# Tuning a nanobody against a putative glycosyl transferase

The target is a putative glycosyl transferase from Gammaproteobacteria, possibly just one domain of it. The site is the edge of a β-sheet, flanked by a helix and several loops.

Target sequence: MSALLQRQKRAQALPTPFVSVVCPTYNRREFLPYLLYIWQYQDYPADKRELIILDDSPASNADLIAMMSDPSQPNVRYIHSPERLVLGQKRNMLNELATGEYIICFDDDGLLRAE

Starting nanobody: EVQLQASGGGLVQAGGSLRLSCAASGRTSSRGSYAWFRQAPGKEREFVTAIYLADGTTSYTDSVKGRFTISRDNAKNTVYLEMNSLKPEDTAVYYCATSTVWIEDSEYPLLGFAYWGQGTQVTVSS

In silico complex, binder last:
């Protein structure tokens, strides 16, 4: 096996960047199970991604997140704000919390449209 | 899939200090969370402290604030609990636990930890 083949293998070994998916949500409890389902089955290494949910619903959905949590769920952070926030504030807060090299903003409304 | 080994317990006089260790092996995550729980004889297991590995955010139960510190060493896959100014009421079996989910909610406690280590006994004499 030639040294050239070994160089080609190394050149083809691309880094897998850490990705933060951030999701502002409000009064969309019925969509959270779909979000967590899609999150669990993403074709991306589980240790290279995180999901950050900022929920400013009047009532917390932490009970649902805890109930639907599976030890195999990759890196989920759920934050309940008891105060209503404007969307720009929620996006700014989520961007500050994100730790990934890339940040993807995913509105819960987009789950329905992407289908 | 992850195994946790808690150690560092022992007998100490009131006012003393101990450092507990929780070593993780198997499938670990740099973005997971770790917690310490404790169970005194005849009592239910209670939350003590937790750390979110992604940014180091911590949470403490009120009775240990200012006395206990949770920390991590990602290179060793180990989480520590430094306990200072120990009191007899801190006597308990201490358990570490891990989760891939972190919940920040004033009304909902940090529950749902699925992977648990064996406990380590801490005894504080007067």
């Amino acid at each position: 096996m030639s040294a050239l083949l070994q160089r080609q293998k190394r050149a083809q070994a691309l880094p897998t960047p850490f990705v933060s998916v951030v999701c502002p949500t409000y009064n969309r409890r019925e969509f959270l199970p779909y979000l967590l389902y899609i999150w669990q089955y993403q074709d991306y290494p589980a240790d290279k991604r995180e999901l950050i949910i900022l929920d400013d619903s009047p009532a917390s959905n932490a009970d649902l997140i805890a109930m639907m949590s599976d030890p195999s769920q990759p890196n989920v952070r759920y934050i309940h704000s008891p105060e209503r926030l404007v969307l720009g504030q929620k996006r700014n807060m989520l961007n500050e919390l994100a730790t990934g090299e890339y940040i993807i903003c995913f509105d819960d409304d987009g789950l329905l449209r992407a289908e | 899939e992850v195994q946790l080994q808690a150690s560092g317990g022992g007998l100490v006089q009131a006012g003393g200090s101990l450092r507990l260790s929780c070593a993780a092996s198997g499938r670990t995550s740099s973005r997971g969370s770790y917690a310490w729980f404790r169970q005194a004889p005849g009592k239910e297991r209670e939350f003590v402290t937790a750390i979110y590995l992604a940014d180091g955010t911590t949470s403490y139960t009120d009775s240990v604030k200012g006395r206990f510190t949770i920390s991590r060493d990602n290179a060793k896959n180990t989480v520590y609990l430094e306990m200072n100014s120990l009191k007899p009421e801190d006597t308990a079996v201490y358990y570490c636990a891990t989760s891939t989910v972190w919940i920040e909610d004033s009304e909902y406690p940090l529950l749902g930890f699925a992977y648990w280590g064996q406990g380590t006994q801490v005894t504080v004499s007067s």

Every structure and binding effect here is a computed estimate, presumably sensible but never measured. Numbering is sequential along each chain, not an antibody scheme.

At the start, the binder's CDR3 pairs backbone to backbone with target Val76, Tyr78 and His80, while binder Asp55 and Glu104 form salt bridges with target Arg77. Each mutant is built on, and compared with, the best design so far: the incumbent. Mutations always refer to the binder.

## The CDR3 strand and its neighbors

In terms of predicted binding, p.Thr100Tyr + p.Glu104Trp + p.Asp105Leu is a big step backward from the incumbent. Originally, binder Thr100 hydrogen-bonds to the backbone of target Gln73, Glu104 pairs with target Arg77, and Asp105 hydrogen-bonds to target Ser60. The mutant cannot be placed reliably on the target. Three larger, greasier side chains plausibly disrupt this polar network, but none can be singled out.

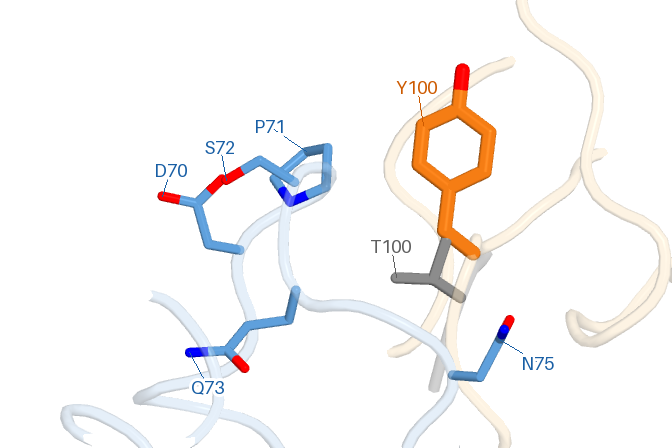
The p.Thr100Tyr site, with the mutant laid onto the earlier pose: old side chain gray, new one orange, and target residues, including Pro71 and Gln73, blue. These views use one predicted model apiece and draw its polar contacts as dashes; some don't hold up in repeat predictions, and the text doesn't count them.

The p.Thr100Asn change is predicted to be neutral for binding. Asparagine keeps the bonds to target Gln73 and Val76 and adds one to the backbone of target Pro71. Either small polar residue seems to suit this loop, and threonine stays.

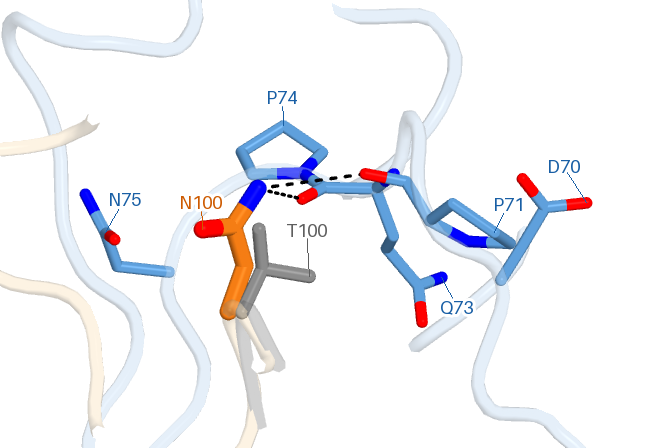
The p.Thr100Asn mutation beside target Pro71, Gln73 and Asn75.

The modelled effect of p.Tyr52Ile + p.Glu104Asp on binding is detrimental. Binder Tyr52 hydrogen-bonds to target Glu50 and rests against target Arg77, whereas isoleucine only grazes that arginine. The shorter Asp104 keeps its backbone pairing but loses the salt bridge. Both mutations loosen the hold on the arginine, so either could be responsible.

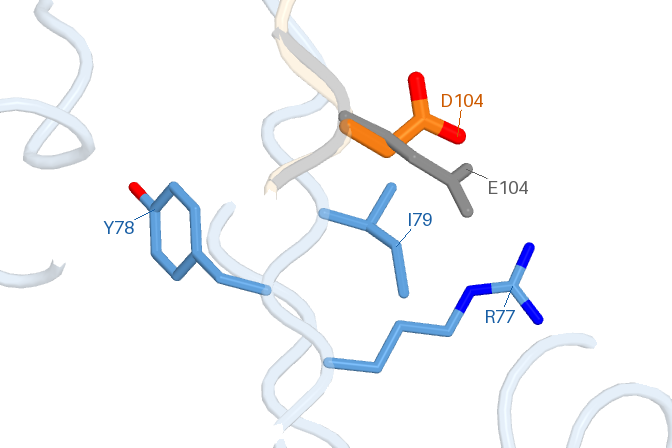
The p.Glu104Asp mutation with target Arg77, Tyr78 and Ile79.

The binder bearing p.Asp105Asn is expected to engage the target about as tightly as the incumbent does. Asparagine gives up the contacts with target Ser60, Ala62 and His80, and binder Glu104 loses its backbone bond to that histidine. This end of the pairing apparently contributes little. The starting design remains the incumbent.

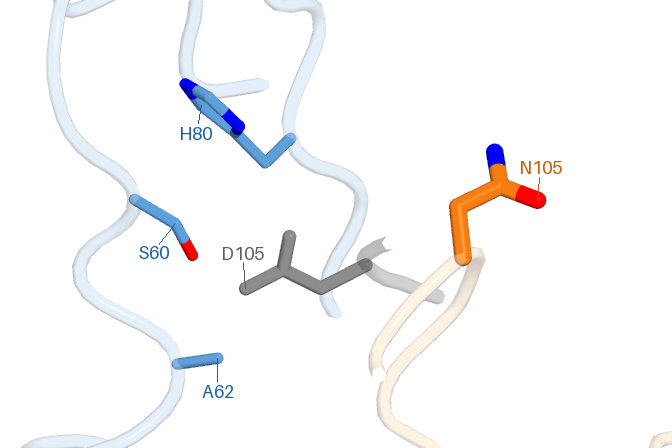
The p.Asp105Asn mutation with target Ser60, Ala62 and His80.

## CDR3 along the helix and sheet

The short version for p.Leu111Ser: better predicted binding, and a new incumbent. Leucine makes no lasting target contact, while serine just brushes target Ala66, and binder Tyr52 loses its bond to target Glu50. These contacts don't explain the gain; perhaps the smaller residue lets CDR3 settle more comfortably.

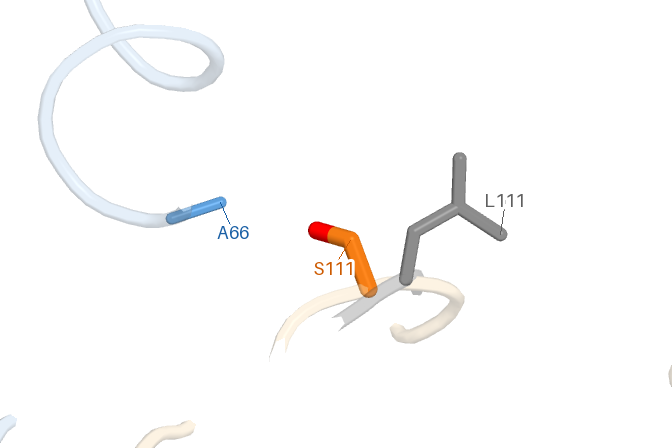
The p.Leu111Ser mutation near target Ala66.

All told, the p.Glu104Asp mutant is predicted to bind more weakly, and is dropped. This time the salt bridge to target Arg77 survives, but the backbone bond to target His80 goes. With one methylene fewer, the acid may tug on the strand to reach its partner, at least in this version of the loop.

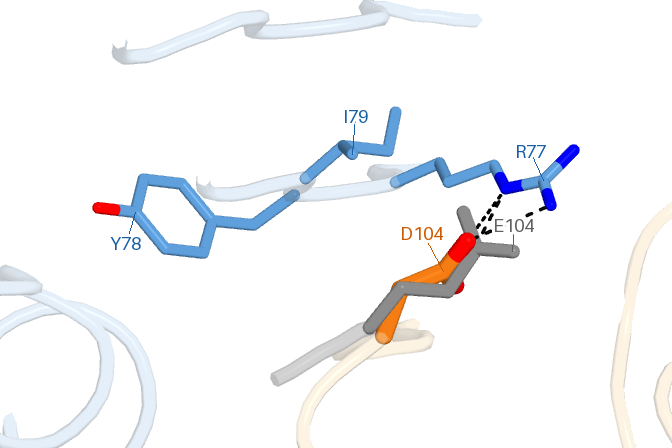
Target Arg77, Tyr78 and Ile79 around p.Glu104Asp.

In terms of computed binding, p.Gly32Ala + p.Thr100Asn + p.Gly112Leu improves on the incumbent, and all three carry forward. Binder Leu112 now lightly touches target Ala66, Ser69 and Pro71. Binder Asn100 keeps only its backbone bonds to target Pro71 and Val76, and Ala32 loses a faint contact with target Asn75. Extra nonpolar coverage could help, as could stiffening from replacing two glycines, but the contributions can't be separated.

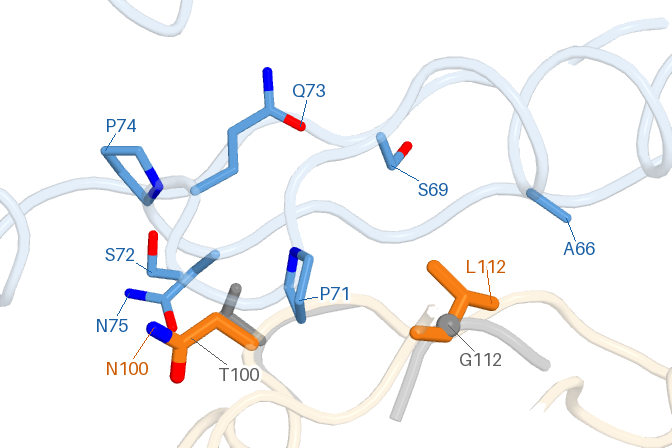
The p.Thr100Asn + p.Gly112Leu mutations with target Ala66, Ser69, Pro71 and Gln73.

## CDR1 and the middle of the strand

The p.Arg27Glu + p.Val101Asn change is predicted to hurt binding badly. Binder Arg27 loses its salt bridge with target Asp47. At binder position 101, packing against target Ser69 and Val76 gives way to a hydrogen bond with the latter's backbone. CDR1 also loses contacts with target Asn75.

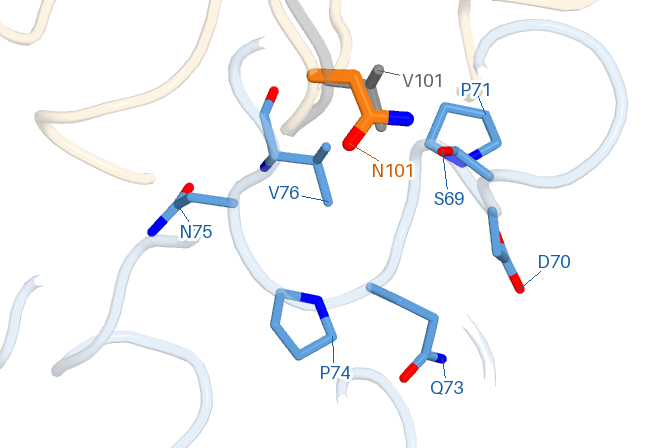
The p.Val101Asn mutation with target Ser69, Pro71 and Val76.

The modelled effect of p.Arg27Glu alone is neutral, so arginine stays. The bridge to target Asp47 disappears again and thus looks dispensable. That points to p.Val101Asn as the likely problem in the preceding pair: an amide is costly to strip of water, and a hydrogen bond may not repay the lost packing.

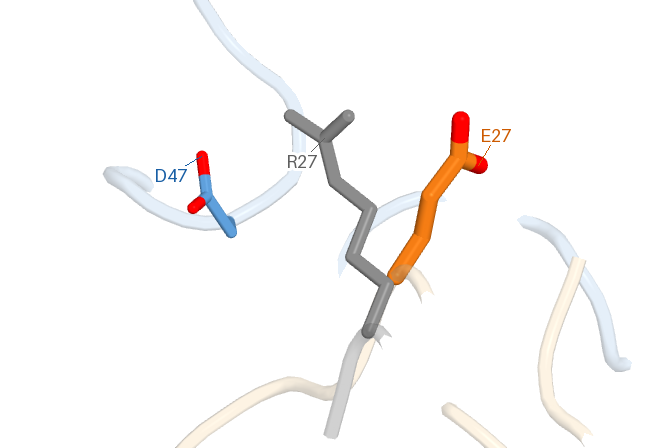
The p.Arg27Glu mutation with target Asp47.

## Around target Arg77

The binder bearing p.Ser99Gly + p.Glu104Asp is expected to engage the target more tightly than the incumbent does, and replaces it. Binder residue 99 still skims target Pro71, residue 104 keeps its contacts, and binder Ala114 gains packing against target Ser72. Aspartate was unfavorable earlier, so context seems to matter. Glycine may let the strand adjust, or aspartate may cost less now that the bond to target His80 is already gone.

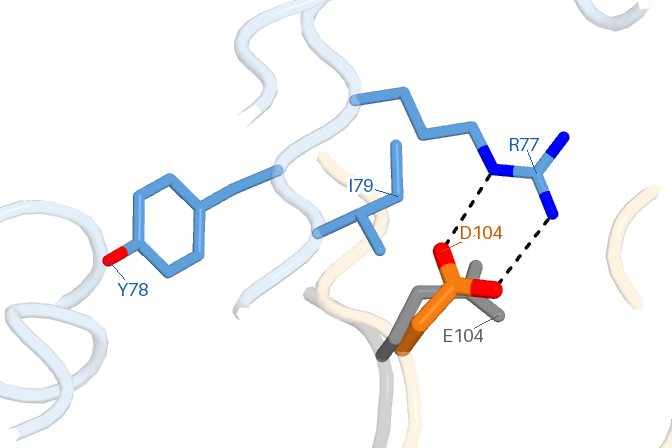
The p.Glu104Asp mutation alongside target Arg77, Tyr78 and Ile79.

The short version for p.Asp55Phe: much worse predicted binding. The ring finds packing against target Leu97 and Thr99, but the salt bridge to target Arg77 is lost. Nonpolar contact nearby appears a poor substitute for balancing that charge.

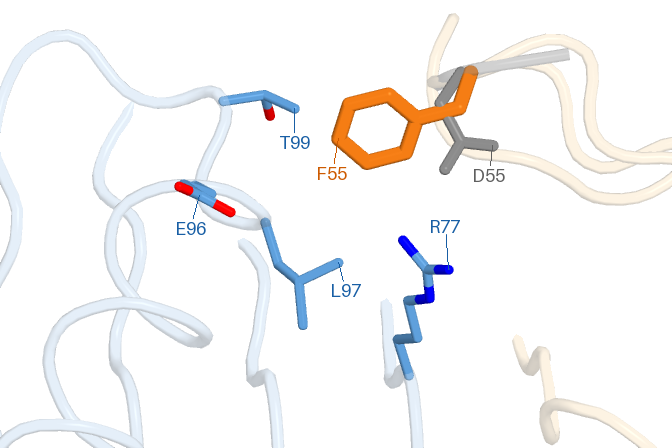
The p.Asp55Phe mutation with target Arg77, Leu97 and Thr99.

## The CDR3 flanks and CDR2

All told, the p.Pro109Tyr mutant is predicted to bind no differently, so proline stays. Unlike proline, tyrosine leans on target Ala66, and binder Ser111 gains a hydrogen bond to that residue's backbone. Added contacts at the rim need not pay off.

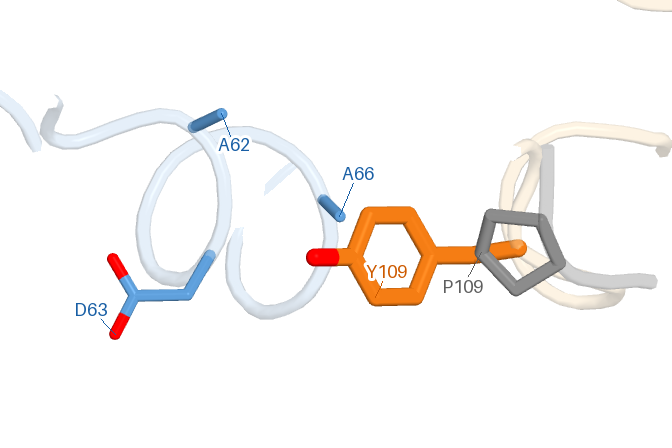
The p.Pro109Tyr mutation with target Ala62, Asp63 and Ala66.

In terms of modelled binding, p.Gly99Tyr + p.Ser111Asn is a large step backward. Both positions lose their light touch on the target, and binder Asn100 loses its backbone bond to target Pro71. A new salt bridge from binder Arg31 to target Glu50 does not compensate. Extra bulk at either position may distort CDR3.

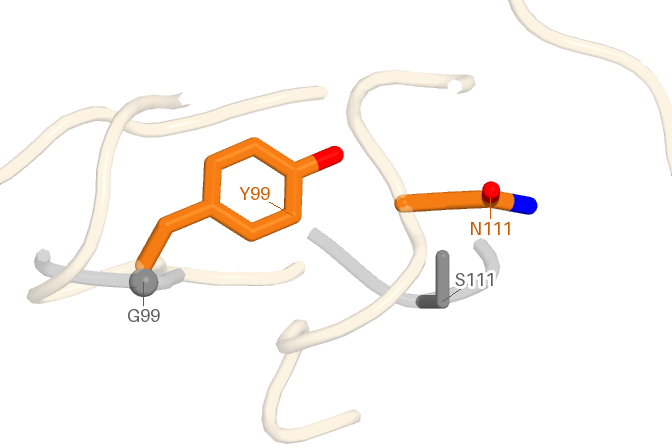
The p.Gly99Tyr + p.Ser111Asn mutations, with the old binder laid onto the new pose and no target residue near enough to draw.

The p.Phe113Leu change is predicted to help binding, and is kept. Leucine gives up phenylalanine's slight contact with target Pro71. Binder Pro109 and Leu112 gain packing against target Ala66 and Ser69, respectively, while binder Asn100, Val101 and Ala114 shed some contact. The benefit is presumably indirect, through how the loop sits against the helix.

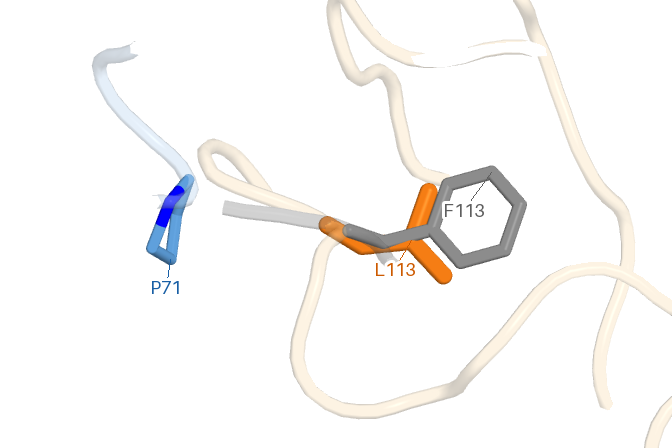
The p.Phe113Leu mutation near target Pro71.

The computed effect of p.Tyr52Glu + p.Ser111Asp on binding is strongly detrimental. Binder Glu52 trades packing against target Arg77 for a salt bridge, but the pose shifts and binder Asp55 loses its own bridge to that arginine. Binder residue 111 falls out of contact, and CDR1 loses bonds to target Asp47 and Thr99. Crowding acids around one arginine may be unfavorable, though either mutation could be at fault.

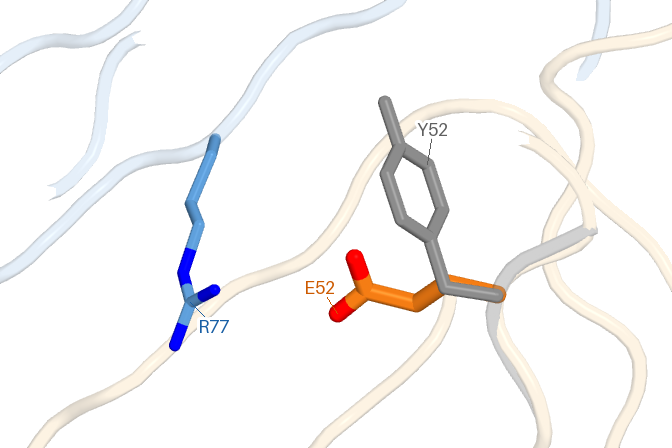
The p.Tyr52Glu mutation with target Arg77, the old binder laid onto the new pose.

## The whole interface

The best design overall carries p.Gly32Ala + p.Ser99Gly + p.Thr100Asn + p.Glu104Asp + p.Leu111Ser + p.Gly112Leu + p.Phe113Leu. It is predicted to bind far better than the start, with a confidently modelled interface.

Final sequence: EVQLQASGGGLVQAGGSLRLSCAASGRTSSRASYAWFRQAPGKEREFVTAIYLADGTTSYTDSVKGRFTISRDNAKNTVYLEMNSLKPEDTAVYYCATGNVWIDDSEYPLSLLAYWGQGTQVTVSS

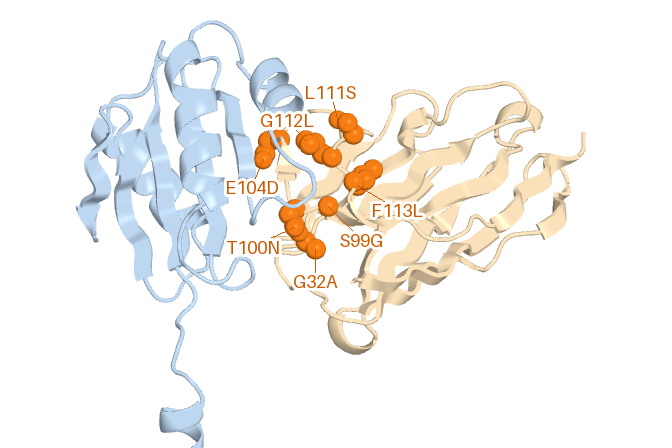
The final complex, target pale blue and binder pale orange, with side chains that differ from the start as orange spheres.

The predictions favor a binder whose residues 100 to 104 pair as a strand with target Val76 and Tyr78. That strand does best with a small polar residue at 100, nonpolar valine at 101, and an acid at 104 whose preferred length depends on the surrounding loop. Binder Ile103 packs against the helix, and Trp102 against target Arg77, though neither is varied here. The same goes for binder Arg31, which contacts target Phe18, Asn75 and Thr99.

Around target Arg77, the favored arrangement is the binder's aromatic Tyr52 plus acids at 55 and 104. On the CDR3 flanks, it is the small Gly99 and Ser111 together with leucines at 112 and 113. The predictions argue against trading binder Asp55 for a hydrophobic ring and, on evidence from combined mutations, against a polar residue at 101, bulky replacements along the strand or at 99, and extra acids at 52 and 111.